Scientist: The target is the copper-sensing transcriptional repressor CsoR from Dehalococcoides: MSKKHTHKQTRSVINRLSRIEGHIRAIKSMLEEERPCPEILIQLAAVKSAITKASRLVLEDHMESCLYQATKANAPEKEWENLKEALGKYVM

The starting binder is a nanobody, numbered sequentially along its chain: QVQLQESGGGLVQAGGSLRLSCAASGSISGVLYMTWYRQAPGKQREWVATMIINGLLIYASSVEGRFTLSRDNAKNTVYLQMNSLKPEDTAVYYCNLERGSSEYWGQGTQVTVSS

Modelled complex:
């Protein structure tokens, strides 16, 4: 996001995404090894949860940036509209 | 509430080995992620390796083939066996546990690899 606001969450998100990459790679190997379907589904559910956690961190960082910009802007309504649109895409 | 204690760090020459331990104050059964991160001086923390529910093990590409995770459920401990150590592996290593929405961190253990 902006260089004016420290991206404390950026490294955490990158690290979580790196872990997700490794996890997906391992699931592909489990499929090649013909591991049982229940074992695959457990791991897929864990990946889904990990993506959700990473998405929350991205959203939190965006919300913090929007709040910062709104306190500095003469037209804060635009910044709030941007946030509402992002939330809609995340929830959907 | 879970407390994590790392141990096993130290000074080792390049090519050497160390085994790190992460002991939990409670059962690690049902834990979603037990993760090792590391942070070198002046650098940002990075993911190293994770033990996932049902014992699936995953590694960052920089350590794959050299580092191995294992566990002892009776001691509620996860181990990181680090072989073929390089100076680039020098860092404070942190243990992390995630269960549900909760996240717990240890205080870290120093690993120093001399050339």
């Amino acid at each position: 996001m902006s260089k004016k606001h420290t991206h404390k969450q950026t490294r955490s998100v990158i690290n979580r995404l790196s872990r997700i990459e490794g996890h997906i790679r391992a699931i592909k190997s489990m499929l090649e090894e013909e591991r049982p379907c229940p074992e695959i589904l457990i791991q897929l559910a864990a990946v889904k949860s990990a993506i959700t956690k990473a998405s929350r961190l991205v959203l939190e960082d965006h919300m913090e940036s929007c709040l910062y910009q709104a306190t500095k802007a003469n037209a804060p309504e635009k910044e709030w509209e941007n946030l509402k649109e992002a939330l809609g895409k995340y929830v959907m | 509430q879970v407390q994590l204690q790392e141990s096993g760090g130290g000074l080792v020459q390049a090519g050497g080995s160390l085994r790190l331990s992460c002991a939990a104050s409670g059962s690690i059964s049902g834990v979603l992620y037990m993760t090792w991160y590391r942070q070198a001086p002046g650098k940002q923390r990075e993911w190293v390796a994770t033990m996932i529910i049902n014992g699936l093990l995953i590694y960052a590409s920089s350590v794959e083939g050299r580092f191995t995770l294992s566990r002892d459920n009776a001691k509620n401990t996860v181990y990181l066996q680090m072989n073929s150590l390089k100076p680039e592996d020098t860092a404070v290593y942190y243990c992390n546990l995630e269960r549900g929405s909760s996240e717990y961190w240890g205080q870290g253990t120093q690993v120093t690899v001399s050339s």

Where do they meet?

Colleague: The complexes are modelled, so every structure and binding outcome here is a prediction, not a measurement. The site is a helical surface where the target's positively charged R11, R16, R19 and K53 accompany polar N15, H23 and Q43 and nonpolar G22, A26, M30, A46 and A50.

Binder Y33, W47, T50 and I58 lie against target R19, while binder T35 and Y37 hydrogen-bond to it. In CDR2, I52 meets target H23, and L56 covers target A26, M30 and Q43. In CDR3, E98 forms salt bridges with target R16 and R19, and E103 with R16. Each mutant is built on the best design so far, the baseline, and compared with it.

Scientist: Tell me whether I52H+I58L+Y59E+E98D affects binding.

Colleague: It seems to: predicted binding weakens sharply. Binder I52 and I58 originally share target H23, the Y59 backbone bonds to target R25, and E98 pairs with the arginines. The mutant has no reliable pose. A shorter acid or altered CDR2 packing could be responsible, but I can't single out any substitution.

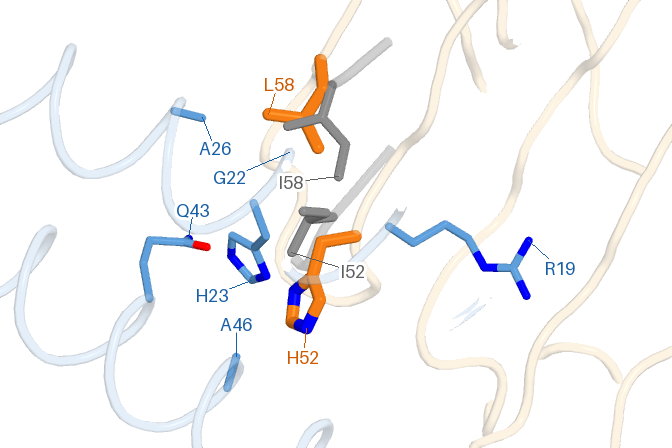
I58L and I52H near target R19, G22 and H23, with old side chains gray, new ones orange and target residues blue. In every panel, a dashed line is a polar contact in that particular model; some don't hold up in repeat predictions, and the text doesn't count them.

Scientist: Would T35S+I53V+N54L+L56I outcompete the baseline for the target?

Colleague: Plausibly not; they look evenly matched in the models. Serine keeps a hydroxyl bonded to target R19, and V53 keeps the backbone bond to target Q43. Binder L54 gains packing against target E39 and I42, while I56 loses target A26. These changes may offset each other, and none is kept.

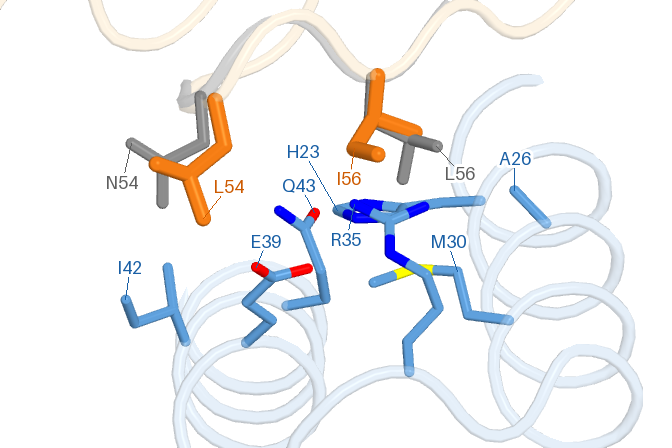
L56I and N54L with target A26, M30, E39, I42 and Q43.

Scientist: After I53F+E98R, does the binder attach better than before?

Colleague: No, it is predicted to attach less well. The baseline's I53 bonds to target Q43 through its backbone, and E98 pairs with target R16 and R19. The mutant can't be placed with confidence. Repulsion from reversing that charge is a reasonable guess, though the bulky phenylalanine may contribute.

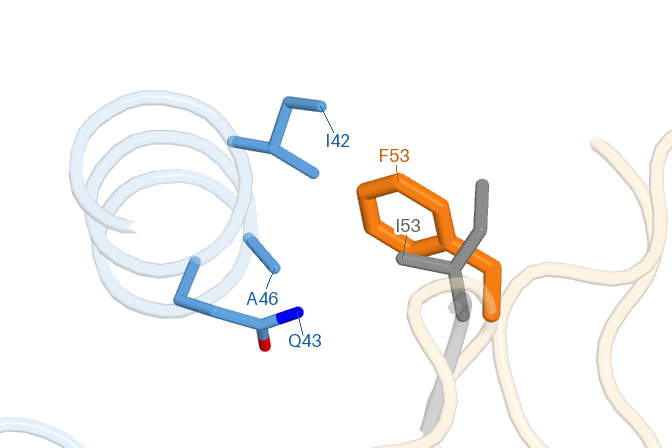
I53F laid onto the baseline pose, beside target I42, Q43 and A46.

Scientist: Would you expect N54R+L56Y to help the binder engage the target?

Colleague: No, predicted engagement is about the same, so the baseline stays. Binder R54 rests on target I42, which asparagine only grazes. Y56 gives up target A26 but hydrogen-bonds to target R35 and E39. Such bonds may do little more than replace bonds to water.

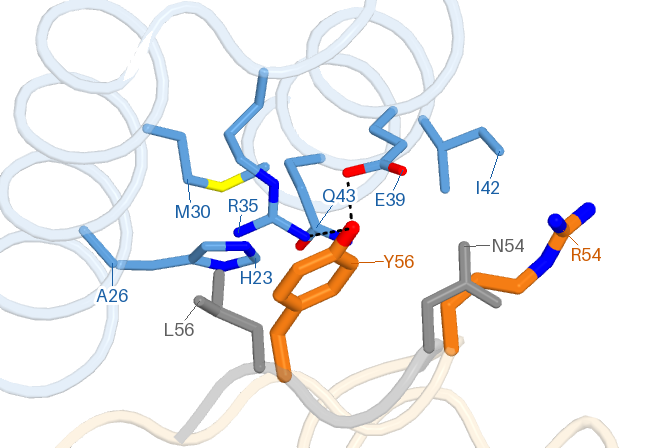
L56Y and N54R with target M30, R35, E39, I42 and Q43.

Scientist: Does T35F+T50P leave binding intact?

Colleague: No, it severely impairs predicted binding, and no dependable pose emerges. Both threonines contact target R19 in the baseline. Phenylalanine replaces a hydrogen-bonding hydroxyl with bulk, and proline can distort a strand, so either could spoil the fit around that arginine.

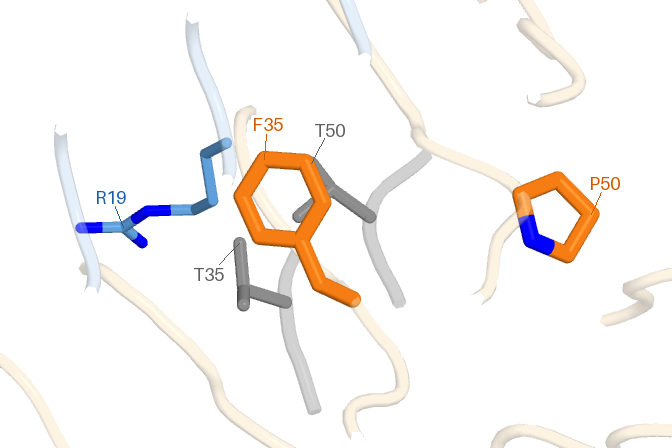
T35F and T50P beside target R19.

Scientist: How would T35R+N54L change the interaction?

Colleague: It would be expected to weaken it greatly. The mutant's placement is uncertain, but it puts a long, positive side chain where T35 bonds to target R19. Binder N54 hardly meets the target, and N54L appears in an earlier neutral mutant, so I suspect the arginine, without proof.

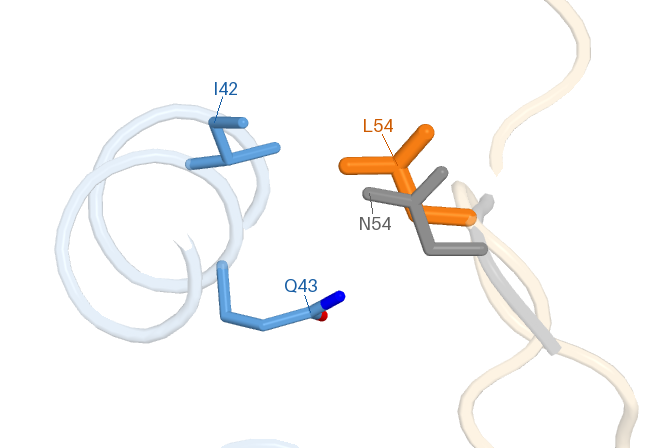
N54L beside target I42 and Q43.

Scientist: Tell me whether I53V+E103D affects binding.

Colleague: It doesn't appear to in the prediction. The shorter D103 still forms a salt bridge with target R16. Binder V53 loses the backbone bond to target Q43, while E98 gains a bridge to target K53. The starting design remains the baseline.

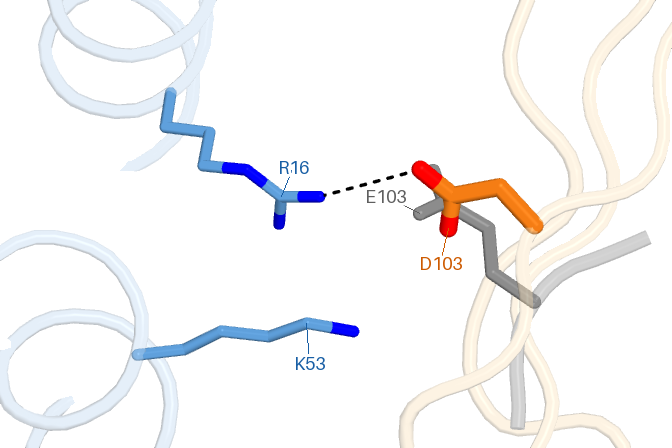
E103D with target R16 and K53.

Scientist: Would T50L+E103D outcompete the baseline?

Colleague: Yes, the models suggest it would, and it becomes the new baseline. Binder L50 lies against target R19 as threonine does, and D103 keeps target R16. Binder L32 now reaches target A46 and A50, and Y33 bonds to target H23, while I58 leaves target R19 and H23. Leucine may better suit the hydrocarbon stretch of the arginine, although this mutant doesn't isolate it.

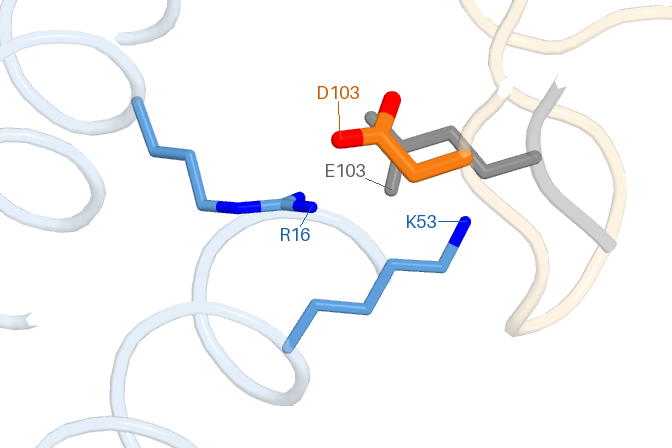
E103D beside target R16 and K53.

Scientist: With Y33F+N54G+I58V+S101T added, does the binder attach better?

Colleague: Yes, it is predicted to, and all four carry forward. Without the hydroxyl, F33 loses the hydrogen bond to target H23, but its ring lies against target H23, A46 and A50. Binder V58 touches target H23 as well as G22, whereas G54 and T101 make little contact. The binder's W47 backbone gains a bond to target N15, and D103 loses its bridge. A less polar ring may suit the alanine patch, but the credit can't be divided.

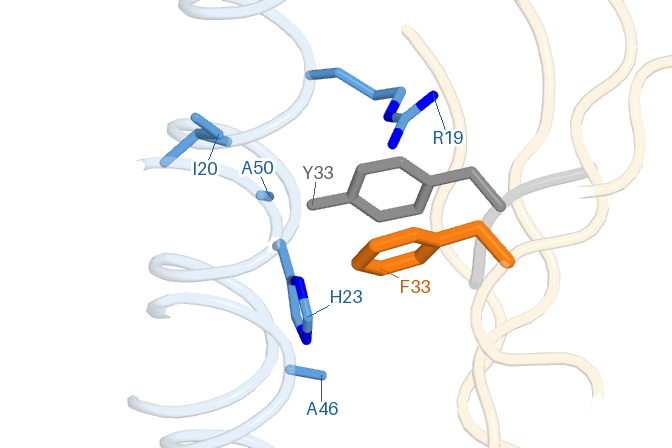
Y33F among target R19, H23, A46 and A50.

Scientist: Would you expect L32F to help engagement?

Colleague: No, it is expected to hinder it. In CDR1, leucine sits on target A46, whereas phenylalanine meets target S49 instead. Binder T35 and L50 both lose target R19, although D103 regains target R16. The larger ring may nudge the binder out of position.

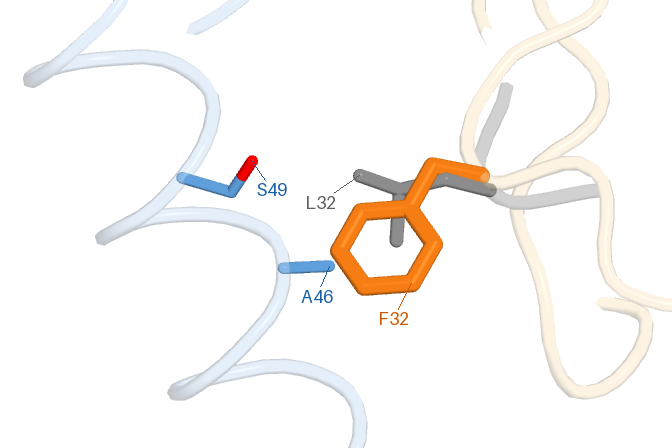
L32F with target A46 and S49.

Scientist: Does L32N+I53T leave binding intact?

Colleague: No, it impairs predicted binding. Binder T53 preserves the backbone bond to target Q43, but N32 lets go of target A46. Binder F33 also loses target H23, and L50 loses target R19. New polar contacts elsewhere apparently don't make up for the lost packing.

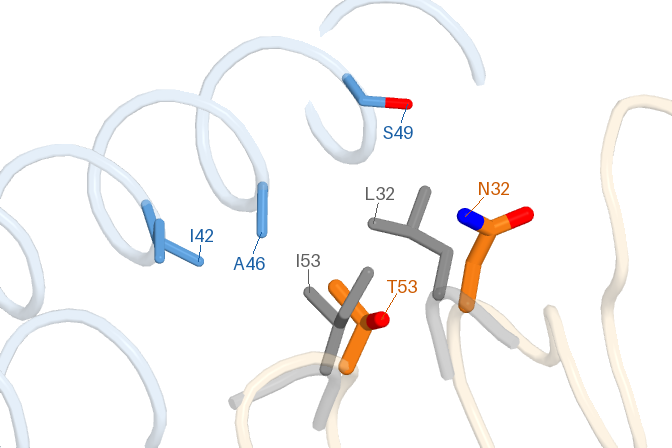
I53T and L32N with target I42, A46 and S49.

Scientist: How would L50Y+L56Y change the interaction?

Colleague: It would weaken it greatly, according to the models, leaving no trustworthy pose. Binder L50 normally lies against target R19, and L56 against target A26, M30 and Q43. Since an earlier combination tolerates L56Y, crowding by Y50 seems likelier, though that comparison involves a different baseline.

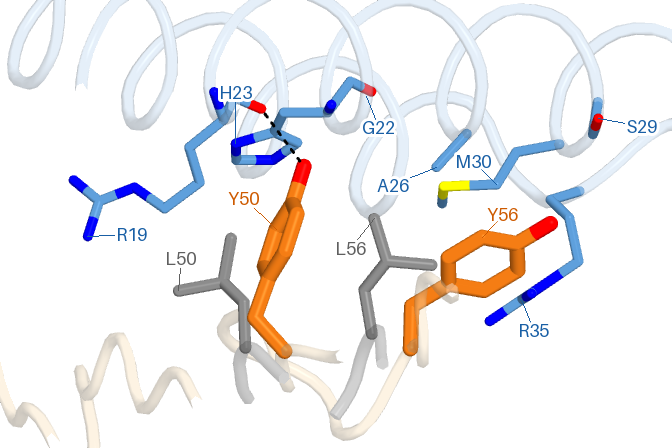
L56Y and L50Y with target R19, H23, A26, M30 and R35.

Scientist: Tell me whether I52L affects binding.

Colleague: It seems to: predicted binding drops steeply. Leucine still touches target H23, but binder L32 loses target A46, and T35 and W47 lose hydrogen bonds to target R19 and S18, respectively. Binder D103 does recover target R16. Simply moving the side chain's branch point appears to disturb how the wider interface sits.

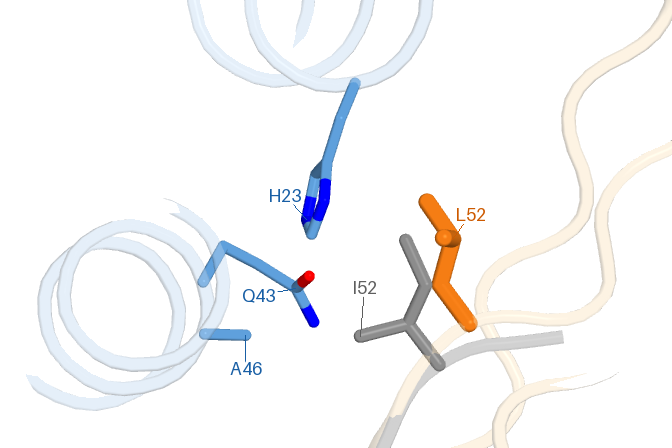
I52L with target H23, Q43 and A46.

Scientist: Would I52V outcompete the baseline?

Colleague: Yes, it is predicted to win, so V52 joins the baseline. Valine keeps target H23 and adds target Q43, and binder D103 regains target R16 without the losses seen with leucine. Valine branches next to the backbone like isoleucine but is one carbon smaller, which may let CDR2 settle more snugly.

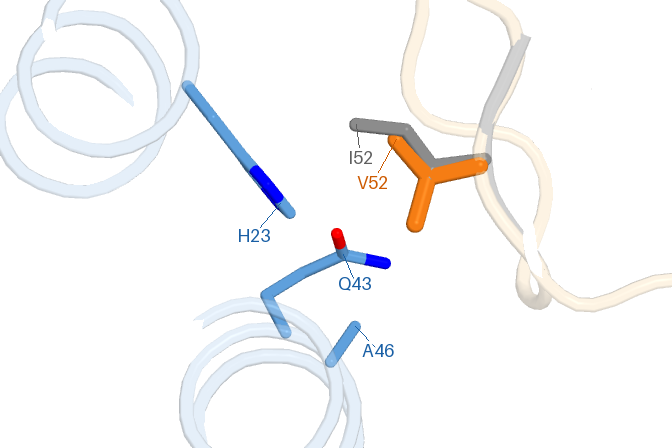
I52V with target H23, Q43 and A46.

Scientist: After L56R, does the binder attach better?

Colleague: No, it attaches less well in the model. Arginine covers target A26, M30 and Q43 just as leucine does, but brings its positive charge close to target R35. Repulsion is the likely cost.

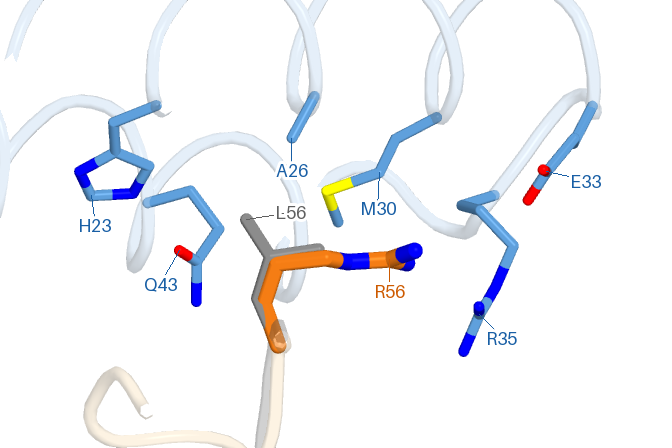
L56R with target A26, M30, R35 and Q43.

Scientist: Would you expect F33K to help engagement?

Colleague: No, it is expected to hinder it severely. The baseline's ring lies across target R19, A46 and A50, and the mutant finds no convincing pose. I infer that lysine both removes a broad nonpolar surface and places a like charge beside R19.

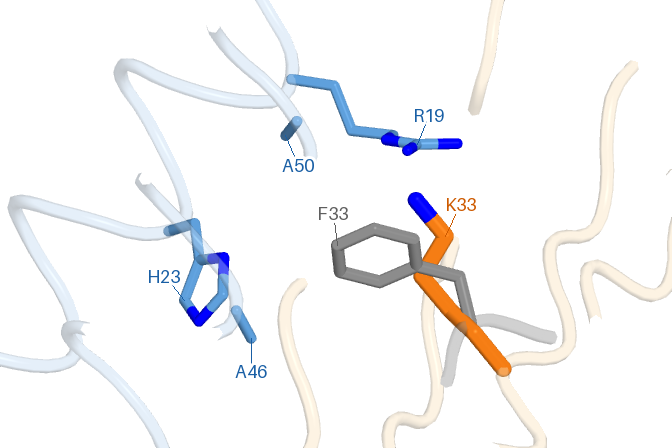
F33K laid onto the baseline pose, with target R19, H23, A46 and A50.

Scientist: Does D103E leave binding intact?

Colleague: Yes, predicted binding is essentially untouched, and D103 stays. Either acid bridges to target R16 and K53, so length seems unimportant here. This also suggests that T50L drives the earlier gain from T50L+E103D.

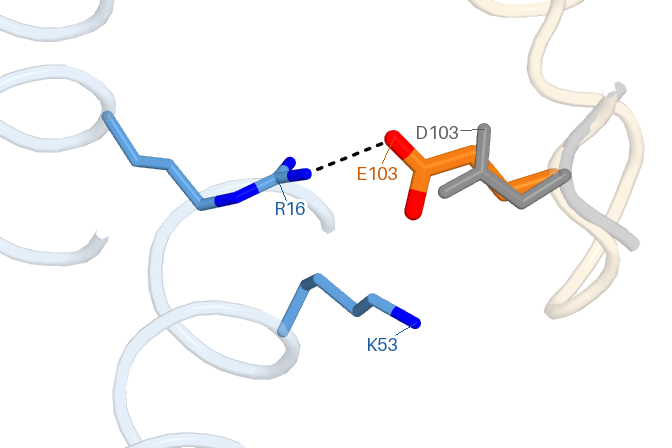
D103E with target R16 and K53.

Scientist: How would L56F change the interaction?

Colleague: It is predicted to weaken it. Phenylalanine keeps leucine's contacts with target A26, M30 and Q43 and adds target H23, while binder W47 and V58 gain packing too. The contacts don't explain the decline; touching more of the target needn't mean fitting it better.

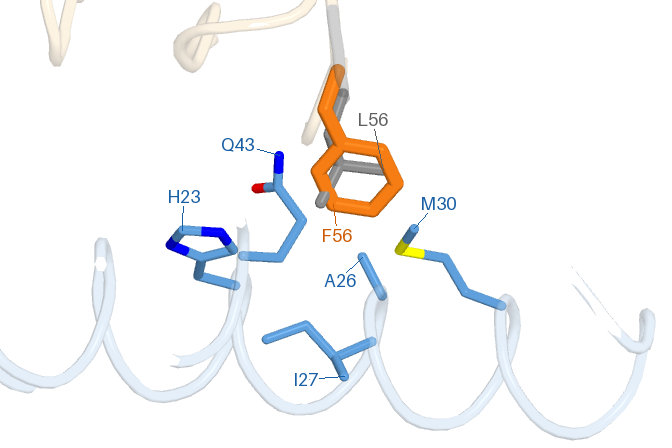
L56F with target H23, A26, M30 and Q43.

Scientist: Tell me whether V58L affects binding.

Colleague: It seems to: modelled binding weakens. Valine sits against target G22 and H23, while leucine retains only H23. Binder F33, T35 and L50 all lose target R19. Glycine allows a close approach to the helix, and the longer side chain may prop the binder away.

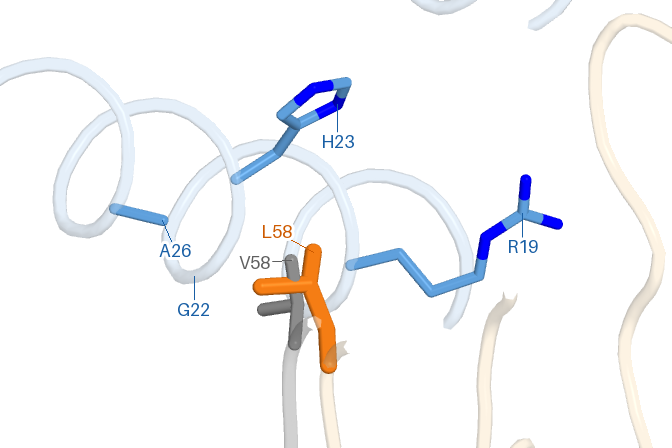
V58L with target R19, G22, H23 and A26.

Scientist: Which design comes out best overall?

Colleague: The one carrying Y33F+T50L+I52V+N54G+I58V+S101T+E103D. It is predicted to bind far better than the start, with a confidently modelled interface: QVQLQESGGGLVQAGGSLRLSCAASGSISGVLFMTWYRQAPGKQREWVALMVIGGLLVYASSVEGRFTLSRDNAKNTVYLQMNSLKPEDTAVYYCNLERGTSDYWGQGTQVTVSS

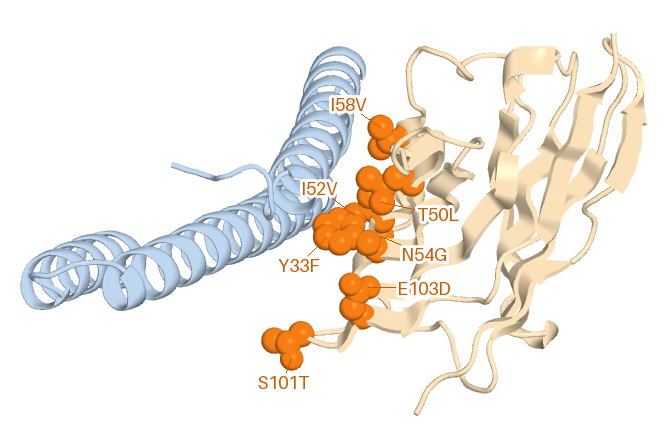
The final complex, with the target pale blue, the binder pale orange and side chains that differ from the start as orange spheres.

Scientist: So what does this target want from a binder?

Colleague: The predictions favor enclosing target R19, with packing from binder F33, W47 and L50, hydrogen bonds from T35 and Y37, and a negative charge from E98. Binder E98 and an acid of either length at 103 also pair with target R16 and K53.

Around that center, they favor nonpolar side chains of closely matched size: leucine at binder 32 against target A46, valines at 52 and 58 around target H23, and leucine at 56 over target A26 and M30. Binder 53 contributes through its backbone, while G54 and T101 have no demonstrated benefit of their own.

They argue against positive charge at binder 33 or 56, phenylalanine at 32 or 56, and leucine at 52 or 58. Less certainly, because the evidence comes from combined substitutions, they also disfavor arginine at 35 or 98, phenylalanine at 35, and proline or tyrosine at 50. Preserving the fit around target R19 appears to matter more than adding contacts at the edges.